Q: The target is a bacterial SnoaL-like domain-containing protein: MTERSEASVETLKAITAAFNAHDLDAIMEFFAEDCSLDMPRGPEPWGQRLTGKDAVRAGLATRFAGLPDVHYGEDRHWVSGDLGVSEWLLTGTRADGEKVCVRGCDHWEFRGGEVIRKDSYWKIVEPAT

The starting antibody Fv, numbered sequentially along each chain, is: VH: QVQLQESGPGLVKPSETLSLTCTVSGFSSPVYYDHWVRQAPGKGLEWLGVIASNGSTHYNTPFTSRLTISVDTSKNQFSLKLSSVTAADTAVYYCARSPNLRALHWGQGTLVTVSS VL: EIVLTQSPDFQSVTPKEKVTITCRASQSVYRMLHWYQQKPDQSPKLLIKHASKLESGIPSRFSGSGSGTDFTLTINSLEAEDAATYYCQQVNIKQTTFGQGTKLEIK

A model of the two together, with the target as the first chain:
């Protein structure tokens, strides 16, 4: 099997398409067994860190449970070596009916064509005053 | 075993509203997507729309002005209303449920005829 | 808005033959392309997901390939029970589309 040593914009677009299909199986095929995910919210300065493919899958599943209509639009991507960044506009509806519309980004780290780290950030959207 | 059953009138007059209900049993995932898909006689599958378990909807573009999909989670049911029907709306209507956007569990389909 | 175009619309086939069906997307759907089989008077059944992954319980004579815009469904040794209509599908939370279908009949 031929390994890739760096990220590509086409790969980042393919990952976004898997997220927009709400397809955890397709999403997790991009991830290495020893991957990690930093959720954008949590008790630490880095949010909440999930380690290993099973924990990452469970964490992503909670995103779809919380926002069953989530969509990542207006996406832009760029790469440098094994590092990548995806920017997007996240939209969705919470269980209480509240609409979510927030810009954010993911920082990606790759090894041999597989994702070893996804680090997610969201803008903080405050009420208008 | 997951089972889906469509129910509703098999005959609808032109200009009236087509109304169907799908009853689901045996499905236990808390996150799911409910679809309506139709198939005119001798024709292909046409996706009408989806409703997520939280009530959010997306409709196929040609139907956005006529179509309403709704859910009653307490009865494990979801429904289709298609207004202002014509003979072109004659089709077998399928309901489907899946934990993702691929339609995995399908009902048997019900023929709805639009005729005077 | 994504359009899926299948080819051929119809094909008369002989048991044991290799049969190939194509699906072309108007823009890239990456690998989010799925195949369904529908026999007469039955509901559609998922055959292949993510362009090339067989669904559980599907015979290994079925295979899929492709990514981006051009996809192929192959039946390597056709069985009589494979006479059906086949549909490709792309999915996205904003839009889901079926191809127009390819009907296979036993000659």
């Amino acid at each position: 099997m031929t390994e890739r040593s760096e990220a590509s914009v086409e790969t980042l677009k393919a990952i976004t398409a898997a997220f927009n299909a709400h397809d955890l199986d397709a999403i997790m095929e991009f991830f290495a067994e020893d991957c990690s995910l930093d959720m954008p919210r949590g008790p630490e300065p880095w949010g909440q860190r999930l380690t290993g493919k099973d924990a990452v899958r469970a964490g992503l599943a909670t995103r779809f449970a919380g926002l069953p209509d989530v969509h990542y639009g207006e996406d832009r991507h760029w790469v440098s070596g094994d590092l990548g960044v995806s920017e997007w506009l996240l939209t969705g509806t919470r269980a209480d009916g509240e609409k979510v519309c927030v810009r954010g980004c993911d920082h990606w780290e790759f090894r041999g064509g597989e994702v070893i780290r996804k680090d997610s950030y969201w803008k903080i959207v405050e009420p208008a005053t | 075993q997951v089972q889906l059953q469509e129910s509703g009138p098999g005959l609808v007059k032109p200009s009236e509203t087509l109304s169907l209900t799908c009853t689901v049993s045996g499905f236990s995932s808390p996150v799911y997507y409910d679809h309506w898909v139709r198939q005119a006689p001798g024709k292909g599958l046409e996706w009408l729309g989806v409703i997520a378990s939280n009530g959010s909807t997306h409709y196929n573009t040609p139907f956005t002005s006529r179509l309403t999909i709704s859910v009653d989670t307490s009865k494990n049911q979801f429904s289709l209303k298609l207004s202002s029907v014509t003979a072109a709306d004659t089709a077998v209507y399928y309901c489907a449920r899946s934990p993702n956007l691929r339609a995995l569990h399908w009902g048997q389909g019900t023929l709805v005829t639009v005729s005077s | 808005e994504i359009v899926l175009t299948q080819s051929p619309d119809f094909q008369s086939v002989t048991p044991k033959e290799k049969v190939t069906i194509t699906c072309r997307a108007s823009q890239s759907v990456y690998r989010m392309l799925h195949w369904y089989q529908q026999k007469p008077d039955q509901s559609p059944k998922l055959l292949i997901k993510h362009a090339s992954k067989l669904e559980s319980g599907i015979p290994s004579r079925f295979s899929g390939s492709g990514s981006g815009t051009d996809f192929t469904l192959t039946i390597n040794s056709l069985e009589a029970e494979d006479a059906a209509t086949y549909y490709c599908q792309q999915v996205n939370i904003k839009q889901t589309t079926f191809g127009q279908g390819t009907k296979l009949e036993i000659k």

A: Every structure and outcome here comes from computation, not from measurement.

Q: What does heavy Ala52Asn, in CDR-H2, do?

A: It is predicted to weaken binding greatly, so the starting design remains the reference. Heavy Ala52 rests against target Pro68, whereas the mutant cannot be placed reliably. A larger, polar side chain may fit poorly beside that proline ring.

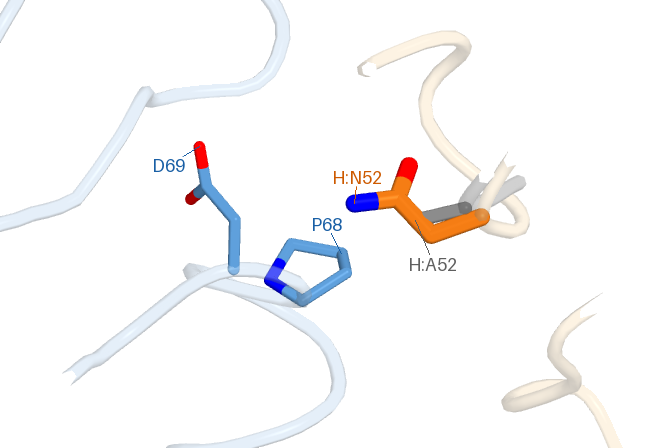
Heavy Ala52Asn is shown with the old side chain gray, the new one orange, and target Pro68 and Asp69 blue. Dashes in these pictures mark polar contacts in a single prediction; a bond that most other predictions lack is treated as absent in the text.

Q: And light Tyr30Gln, in CDR-L1?

A: That is far inferior by the score. The tyrosine lies along a target helix, against Glu10, Lys13, Ala14 and Ala17. With glutamine the binding geometry is uncertain, perhaps because a slim amide cannot cover the helix as a broad ring does.

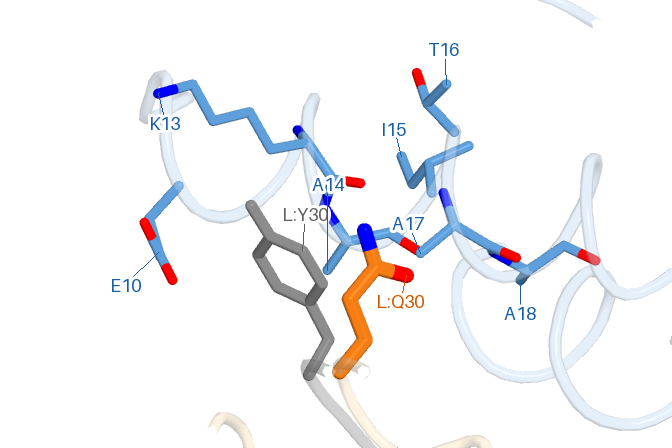
Light Tyr30Gln is overlaid on the reference pose beside target Glu10, Lys13, Ala14 and Ala17.

Q: How does heavy Tyr33Leu, in CDR-H1, fare?

A: It badly underperforms in silico. Heavy Tyr33 touches target His22 and Pro68, hydrogen bonding to the histidine and to the proline's backbone. No dependable model of the mutant complex emerges, but leucine's side chain can make neither bond, which probably contributes.

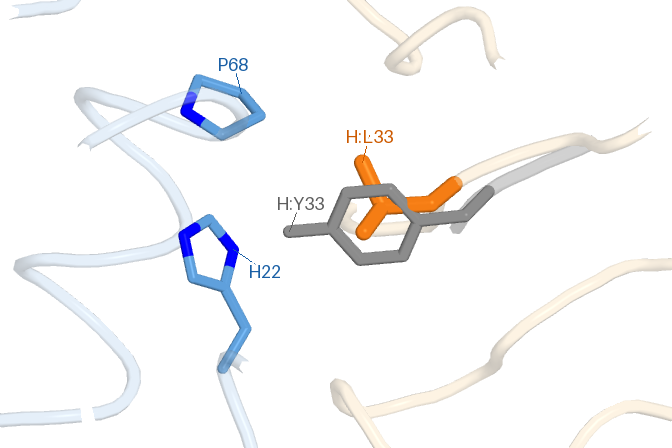
Heavy Tyr33Leu appears with target His22 and Pro68.

Q: What about light Lys94His, in CDR-L3?

A: The mutation is predicted to impair binding severely. The lysine leans on target His71, in a strand, and the mutant's contacts are unresolved. A short, rigid ring may be unable to follow the flexible lysine's path.

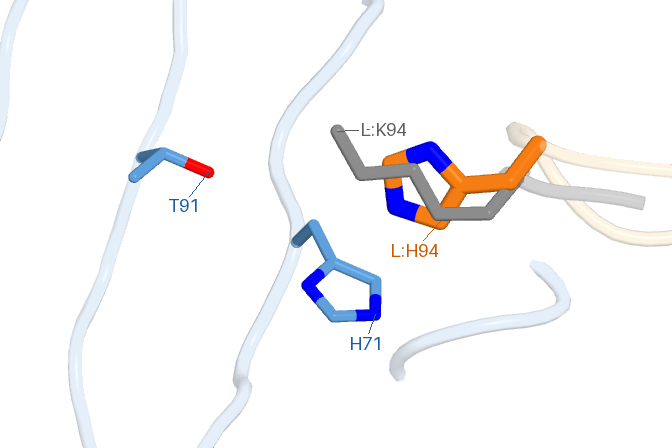
Light Lys94His is overlaid on the reference pose near target His71 and Thr91.

Q: Next door, what comes of light Ile93Asn?

A: By the score, it is much inferior. Light Ile93 nestles against target His22, Asp69 and His71, and shares a backbone-to-backbone hydrogen bond with target Asn20. The mutant has no convincing placement. Asparagine could in principle keep a backbone bond, so lost nonpolar packing seems the likelier cause.

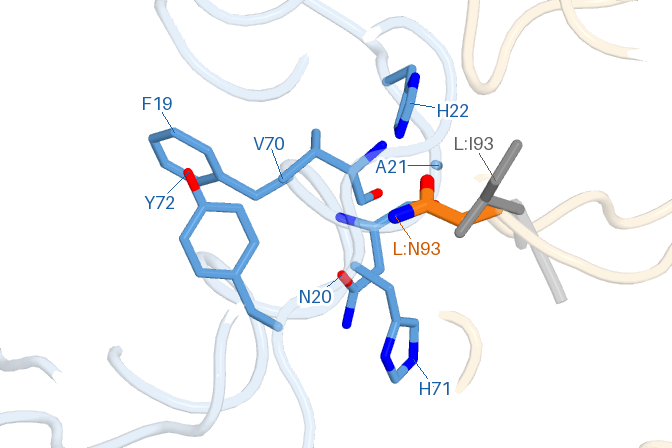
Light Ile93Asn is shown with target Asn20, His22 and His71.

Q: What happens with heavy Ser56Tyr in CDR-H2 plus light Asn92Ile in CDR-L3?

A: Together they are predicted to weaken binding sharply. Heavy Ser56 hydrogen bonds to target Asp69, while light Asn92 only grazes target Asn20, Ala21 and His71. Tyrosine might crowd the aspartate, but the new arrangement is uncertain and either mutation could be responsible.

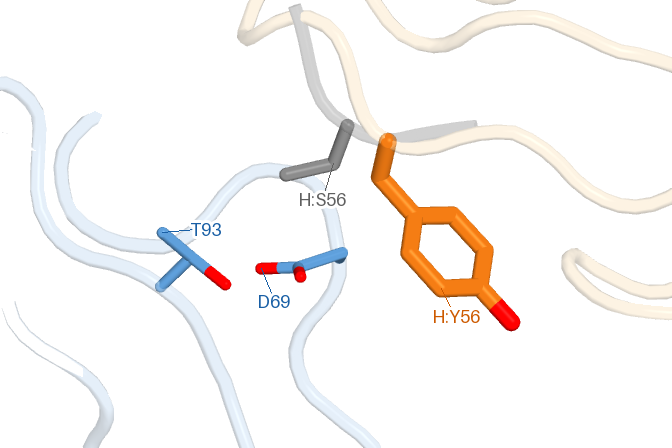
Heavy Ser56Tyr appears beside target Asp69 and Thr93.

Q: How does heavy Arg102Asn, in CDR-H3, compare?

A: It underperforms the reference in silico. A salt bridge to target Asp23 becomes a hydrogen bond. Heavy Asn54 gains a hydrogen bond to target Asp69 and heavy Leu101 reaches target His22, while light Met32 loses target Ala21 and light His50 loses target Asp25. The acidic Asp23 seems to prefer a charged partner to a neutral one.

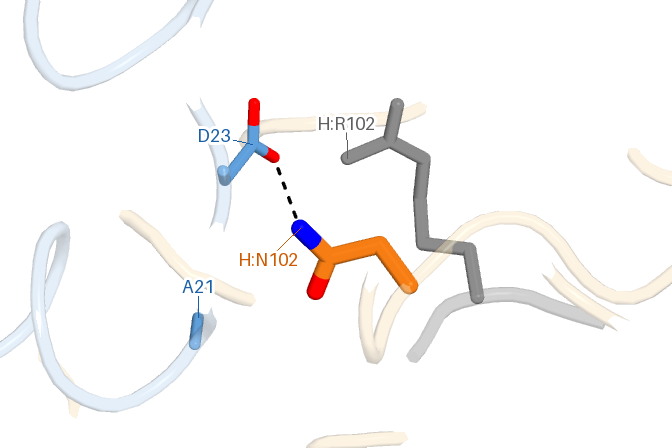
Heavy Arg102Asn is shown with target Ala21 and Asp23.

Q: And heavy Ser53Asp in CDR-H2 with heavy Asn100Thr in CDR-H3?

A: This pair is far inferior by the score. Heavy Ser53 just brushes target Pro68, as heavy Asn100 does target His22, and the mutant yields no trustworthy complex. Such faint contacts do not explain so large a drop.

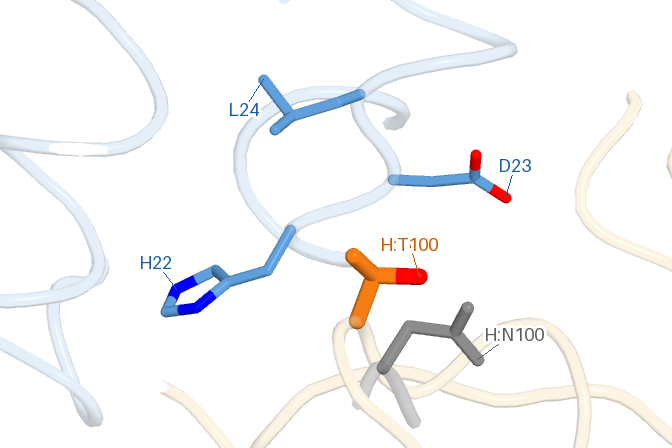
Heavy Asn100Thr appears near target His22, Asp23 and Leu24.

Q: In the same loops, what do heavy Asn54Met and heavy Arg102His do?

A: They are predicted to impair binding greatly. Heavy Asn54 touches target Pro68 and hydrogen bonds to the backbone of target Thr93, while heavy Arg102 pairs with target Asp23. The new contacts cannot be read reliably. Methionine lacks the amide and histidine is mostly uncharged, so both polar links may suffer.

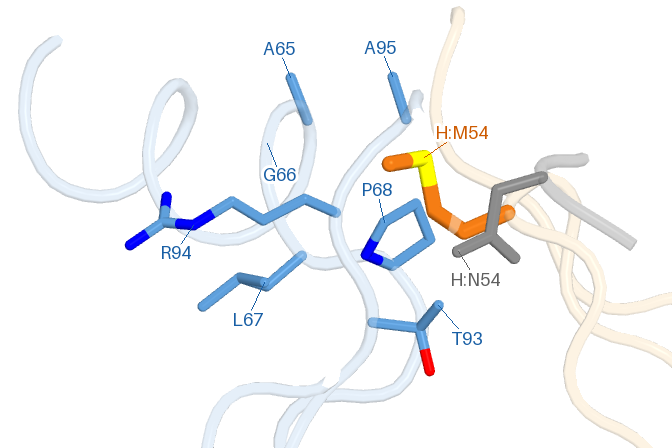
Heavy Asn54Met is overlaid on the reference pose near target Pro68 and Thr93.

Q: What about light His50Ala in CDR-L2 with light Ile93Tyr in CDR-L3?

A: In silico they underperform by a wide margin, leaving the starting design as the reference. Light His50 hydrogen bonds to target Asp23 and also contacts target Asp25 and Ala26. Alanine probably forfeits much of that, and tyrosine may not fit where isoleucine meets target His22, Asp69 and His71. The mutant's placement is doubtful, and the two effects cannot be separated.

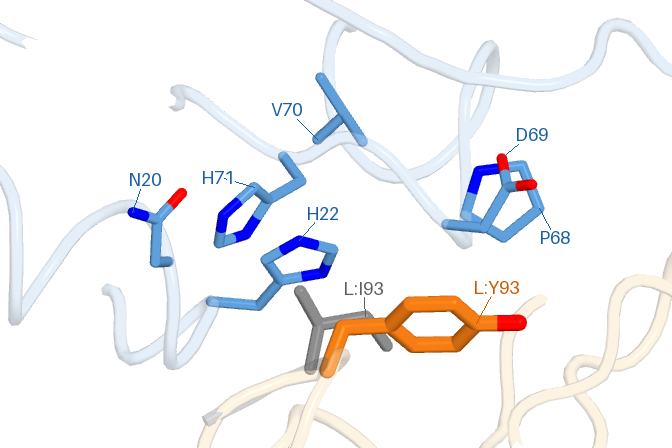
Light Ile93Tyr is shown with target Asn20, His22, Asp69 and His71.

Q: What comes of heavy His58Phe in CDR-H2 with light Arg31Phe in CDR-L1?

A: The pair is predicted to strengthen binding, and this design becomes the reference. Heavy Phe58 rests on target Asp69, which the histidine hardly reaches. Light Arg31 has no stable partner, but phenylalanine there settles against target Ala14, Ala18, Ala26 and Phe30. Light Met32 also trades target Ala21 for Asp23. Covering that nonpolar helical patch plausibly helps, though neither mutation is tested alone.

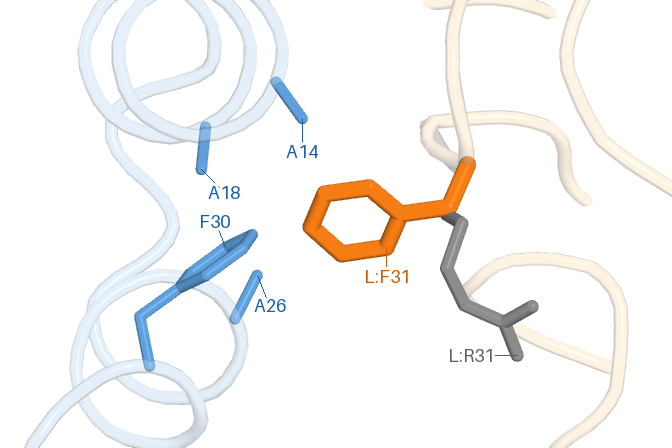
Light Arg31Phe appears with target Ala14, Ala18, Ala26 and Phe30.

Q: How do heavy Ser29Phe in CDR-H1 and light Met32Ile in CDR-L1 fare?

A: They outperform the reference in silico, and both are carried forward. Heavy position 29 makes no lasting target contact with either side chain. Light Ile32 keeps target Ala17 and Ala18 but gives up Asp23, and heavy Val31 gains target Phe64. Compact isoleucine may suit the alanines, or the phenylalanine may reshape its own loop.

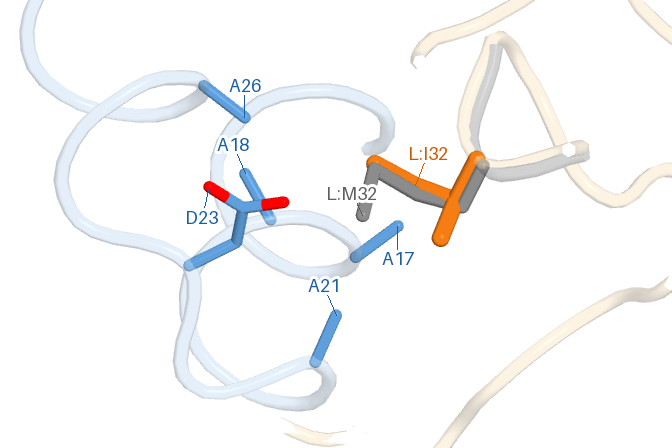
Light Met32Ile is shown with target Ala17, Ala18, Ala21, Asp23 and Ala26.

Q: What does heavy Asn54Val, in CDR-H2, do?

A: Predicted binding is about unchanged, so the reference keeps asparagine. Valine still touches target Pro68 and replaces the hydrogen bond to target Thr93 with packing, while heavy Arg102 adds a salt bridge to target Asp25. That hydrogen bond therefore looks replaceable.

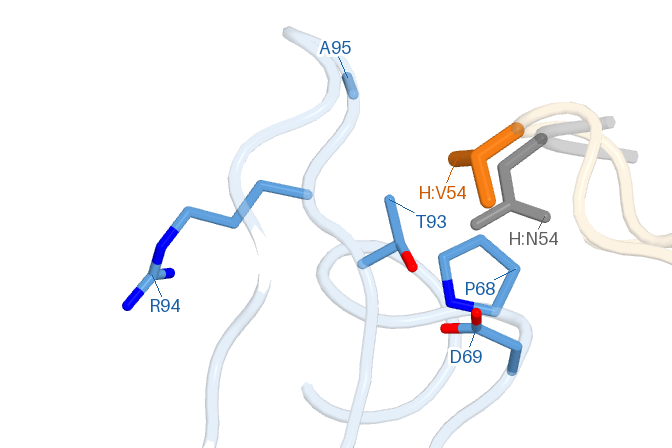
Heavy Asn54Val appears near target Pro68, Asp69 and Thr93.

Q: And heavy Ser98Gly, in CDR-H3?

A: It is superior by the score and joins the reference. Neither residue holds a contact with the target, so the interface offers no explanation. Glycine might let the loop adopt a more favorable backbone shape.

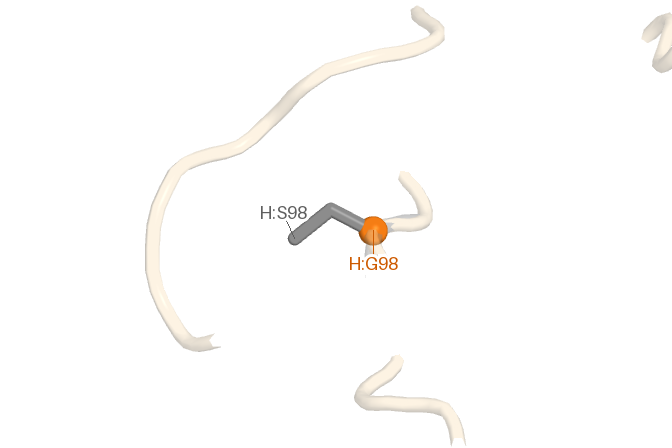
Heavy Ser98Gly is shown with no target residue close enough to draw.

Q: What happens with heavy Leu101Thr in CDR-H3 and light Lys53His in CDR-L2?

A: This round is predicted to weaken binding greatly, and neither mutation is kept. Leucine's nonpolar contact with target Ala21 gives way to a hydrogen bond from threonine to that residue's backbone, and light Val91 loses its contact with the same alanine. Light Lys53 forms a salt bridge with target Glu29, which histidine scarcely reaches. Lost packing, lost charge pairing or both could be the cause.

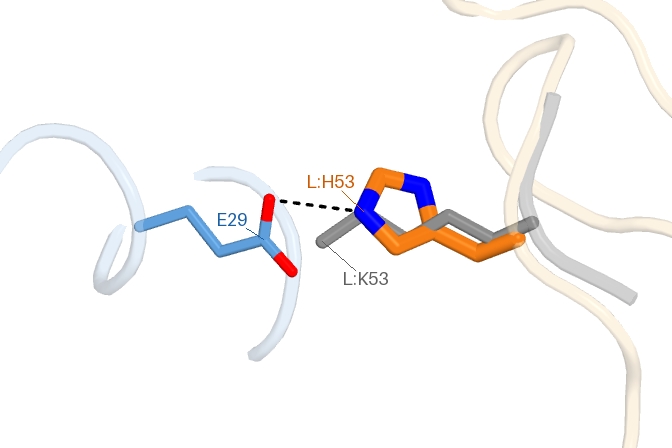
Light Lys53His appears beside target Glu29.

Q: What if light Phe31Arg and light Ile32Met restore the original CDR-L1?

A: The result is inferior by the score, so the reference stands. Light Arg31 now forms a salt bridge with target Glu29, in place of phenylalanine's packing against target Ala14, Ala26 and Phe30. Light Met32 adds target Ala21 and Ala26 to Ala17 and Ala18. These gains apparently fall short. Because the heavy chain is unchanged, this round supports light Phe31 and Ile32 as a pair, without separating them.

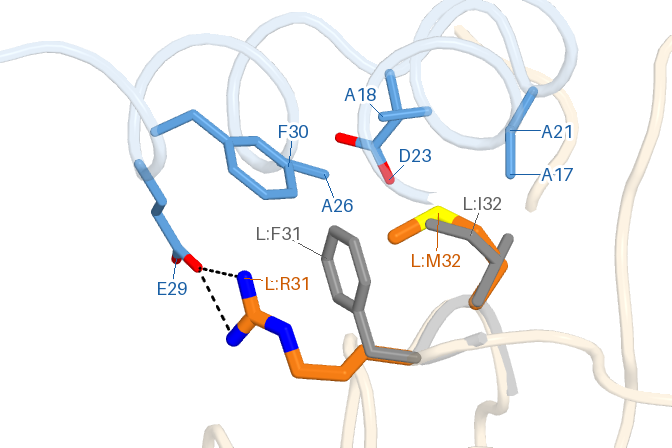
Light Phe31Arg and Ile32Met are shown with target Ala17, Ala18, Ala26, Glu29 and Phe30.

Q: Which design is best overall?

A: The one carrying heavy Ser29Phe, His58Phe and Ser98Gly with light Arg31Phe and Met32Ile. It is far superior to the start by the score, and its interface is confidently predicted.

Its sequence is: VH: QVQLQESGPGLVKPSETLSLTCTVSGFSFPVYYDHWVRQAPGKGLEWLGVIASNGSTFYNTPFTSRLTISVDTSKNQFSLKLSSVTAADTAVYYCARGPNLRALHWGQGTLVTVSS VL: EIVLTQSPDFQSVTPKEKVTITCRASQSVYFILHWYQQKPDQSPKLLIKHASKLESGIPSRFSGSGSGTDFTLTINSLEAEDAATYYCQQVNIKQTTFGQGTKLEIK

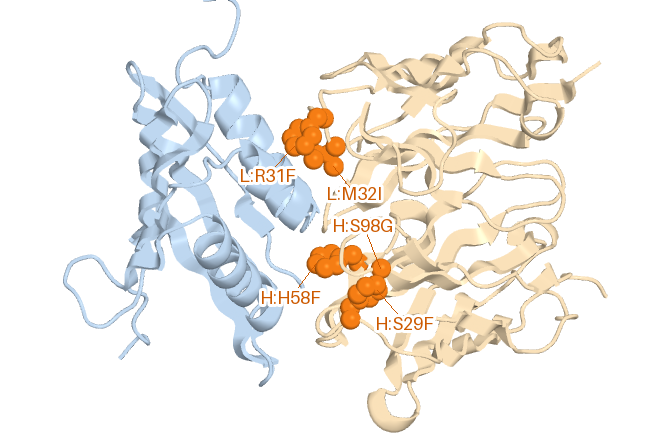
The whole complex shows the target in pale blue and the binder in pale orange, with side chains that differ from the start as orange spheres.

Q: What does this target want from a binder?

A: The predictions favor aromatic and nonpolar cover for its alanine-rich helices: light Tyr30, Phe31 and Ile32, with heavy Leu101 and light Val91 on target Ala21. They also favor positive partners for its acidic residues, heavy Arg102 for target Asp23 and probably light Lys53 for target Glu29.

Around target His22, Pro68, Asp69 and His71, they favor a hydrogen-bonding ring at heavy Tyr33, a small side chain at heavy Ala52, a branched nonpolar one at light Ile93 and a long one at light Lys94. Heavy Ser56 and light His50 supply hydrogen bonds and heavy Phe58 adds packing, though their evidence comes only from paired mutations. Heavy position 54 tolerates valine, and glycine is preferred to serine at heavy 98.

The predictions argue against removing the contacting tyrosines, neutralizing those positive partners, or exchanging snug nonpolar side chains for polar ones, even when a new hydrogen bond or salt bridge appears.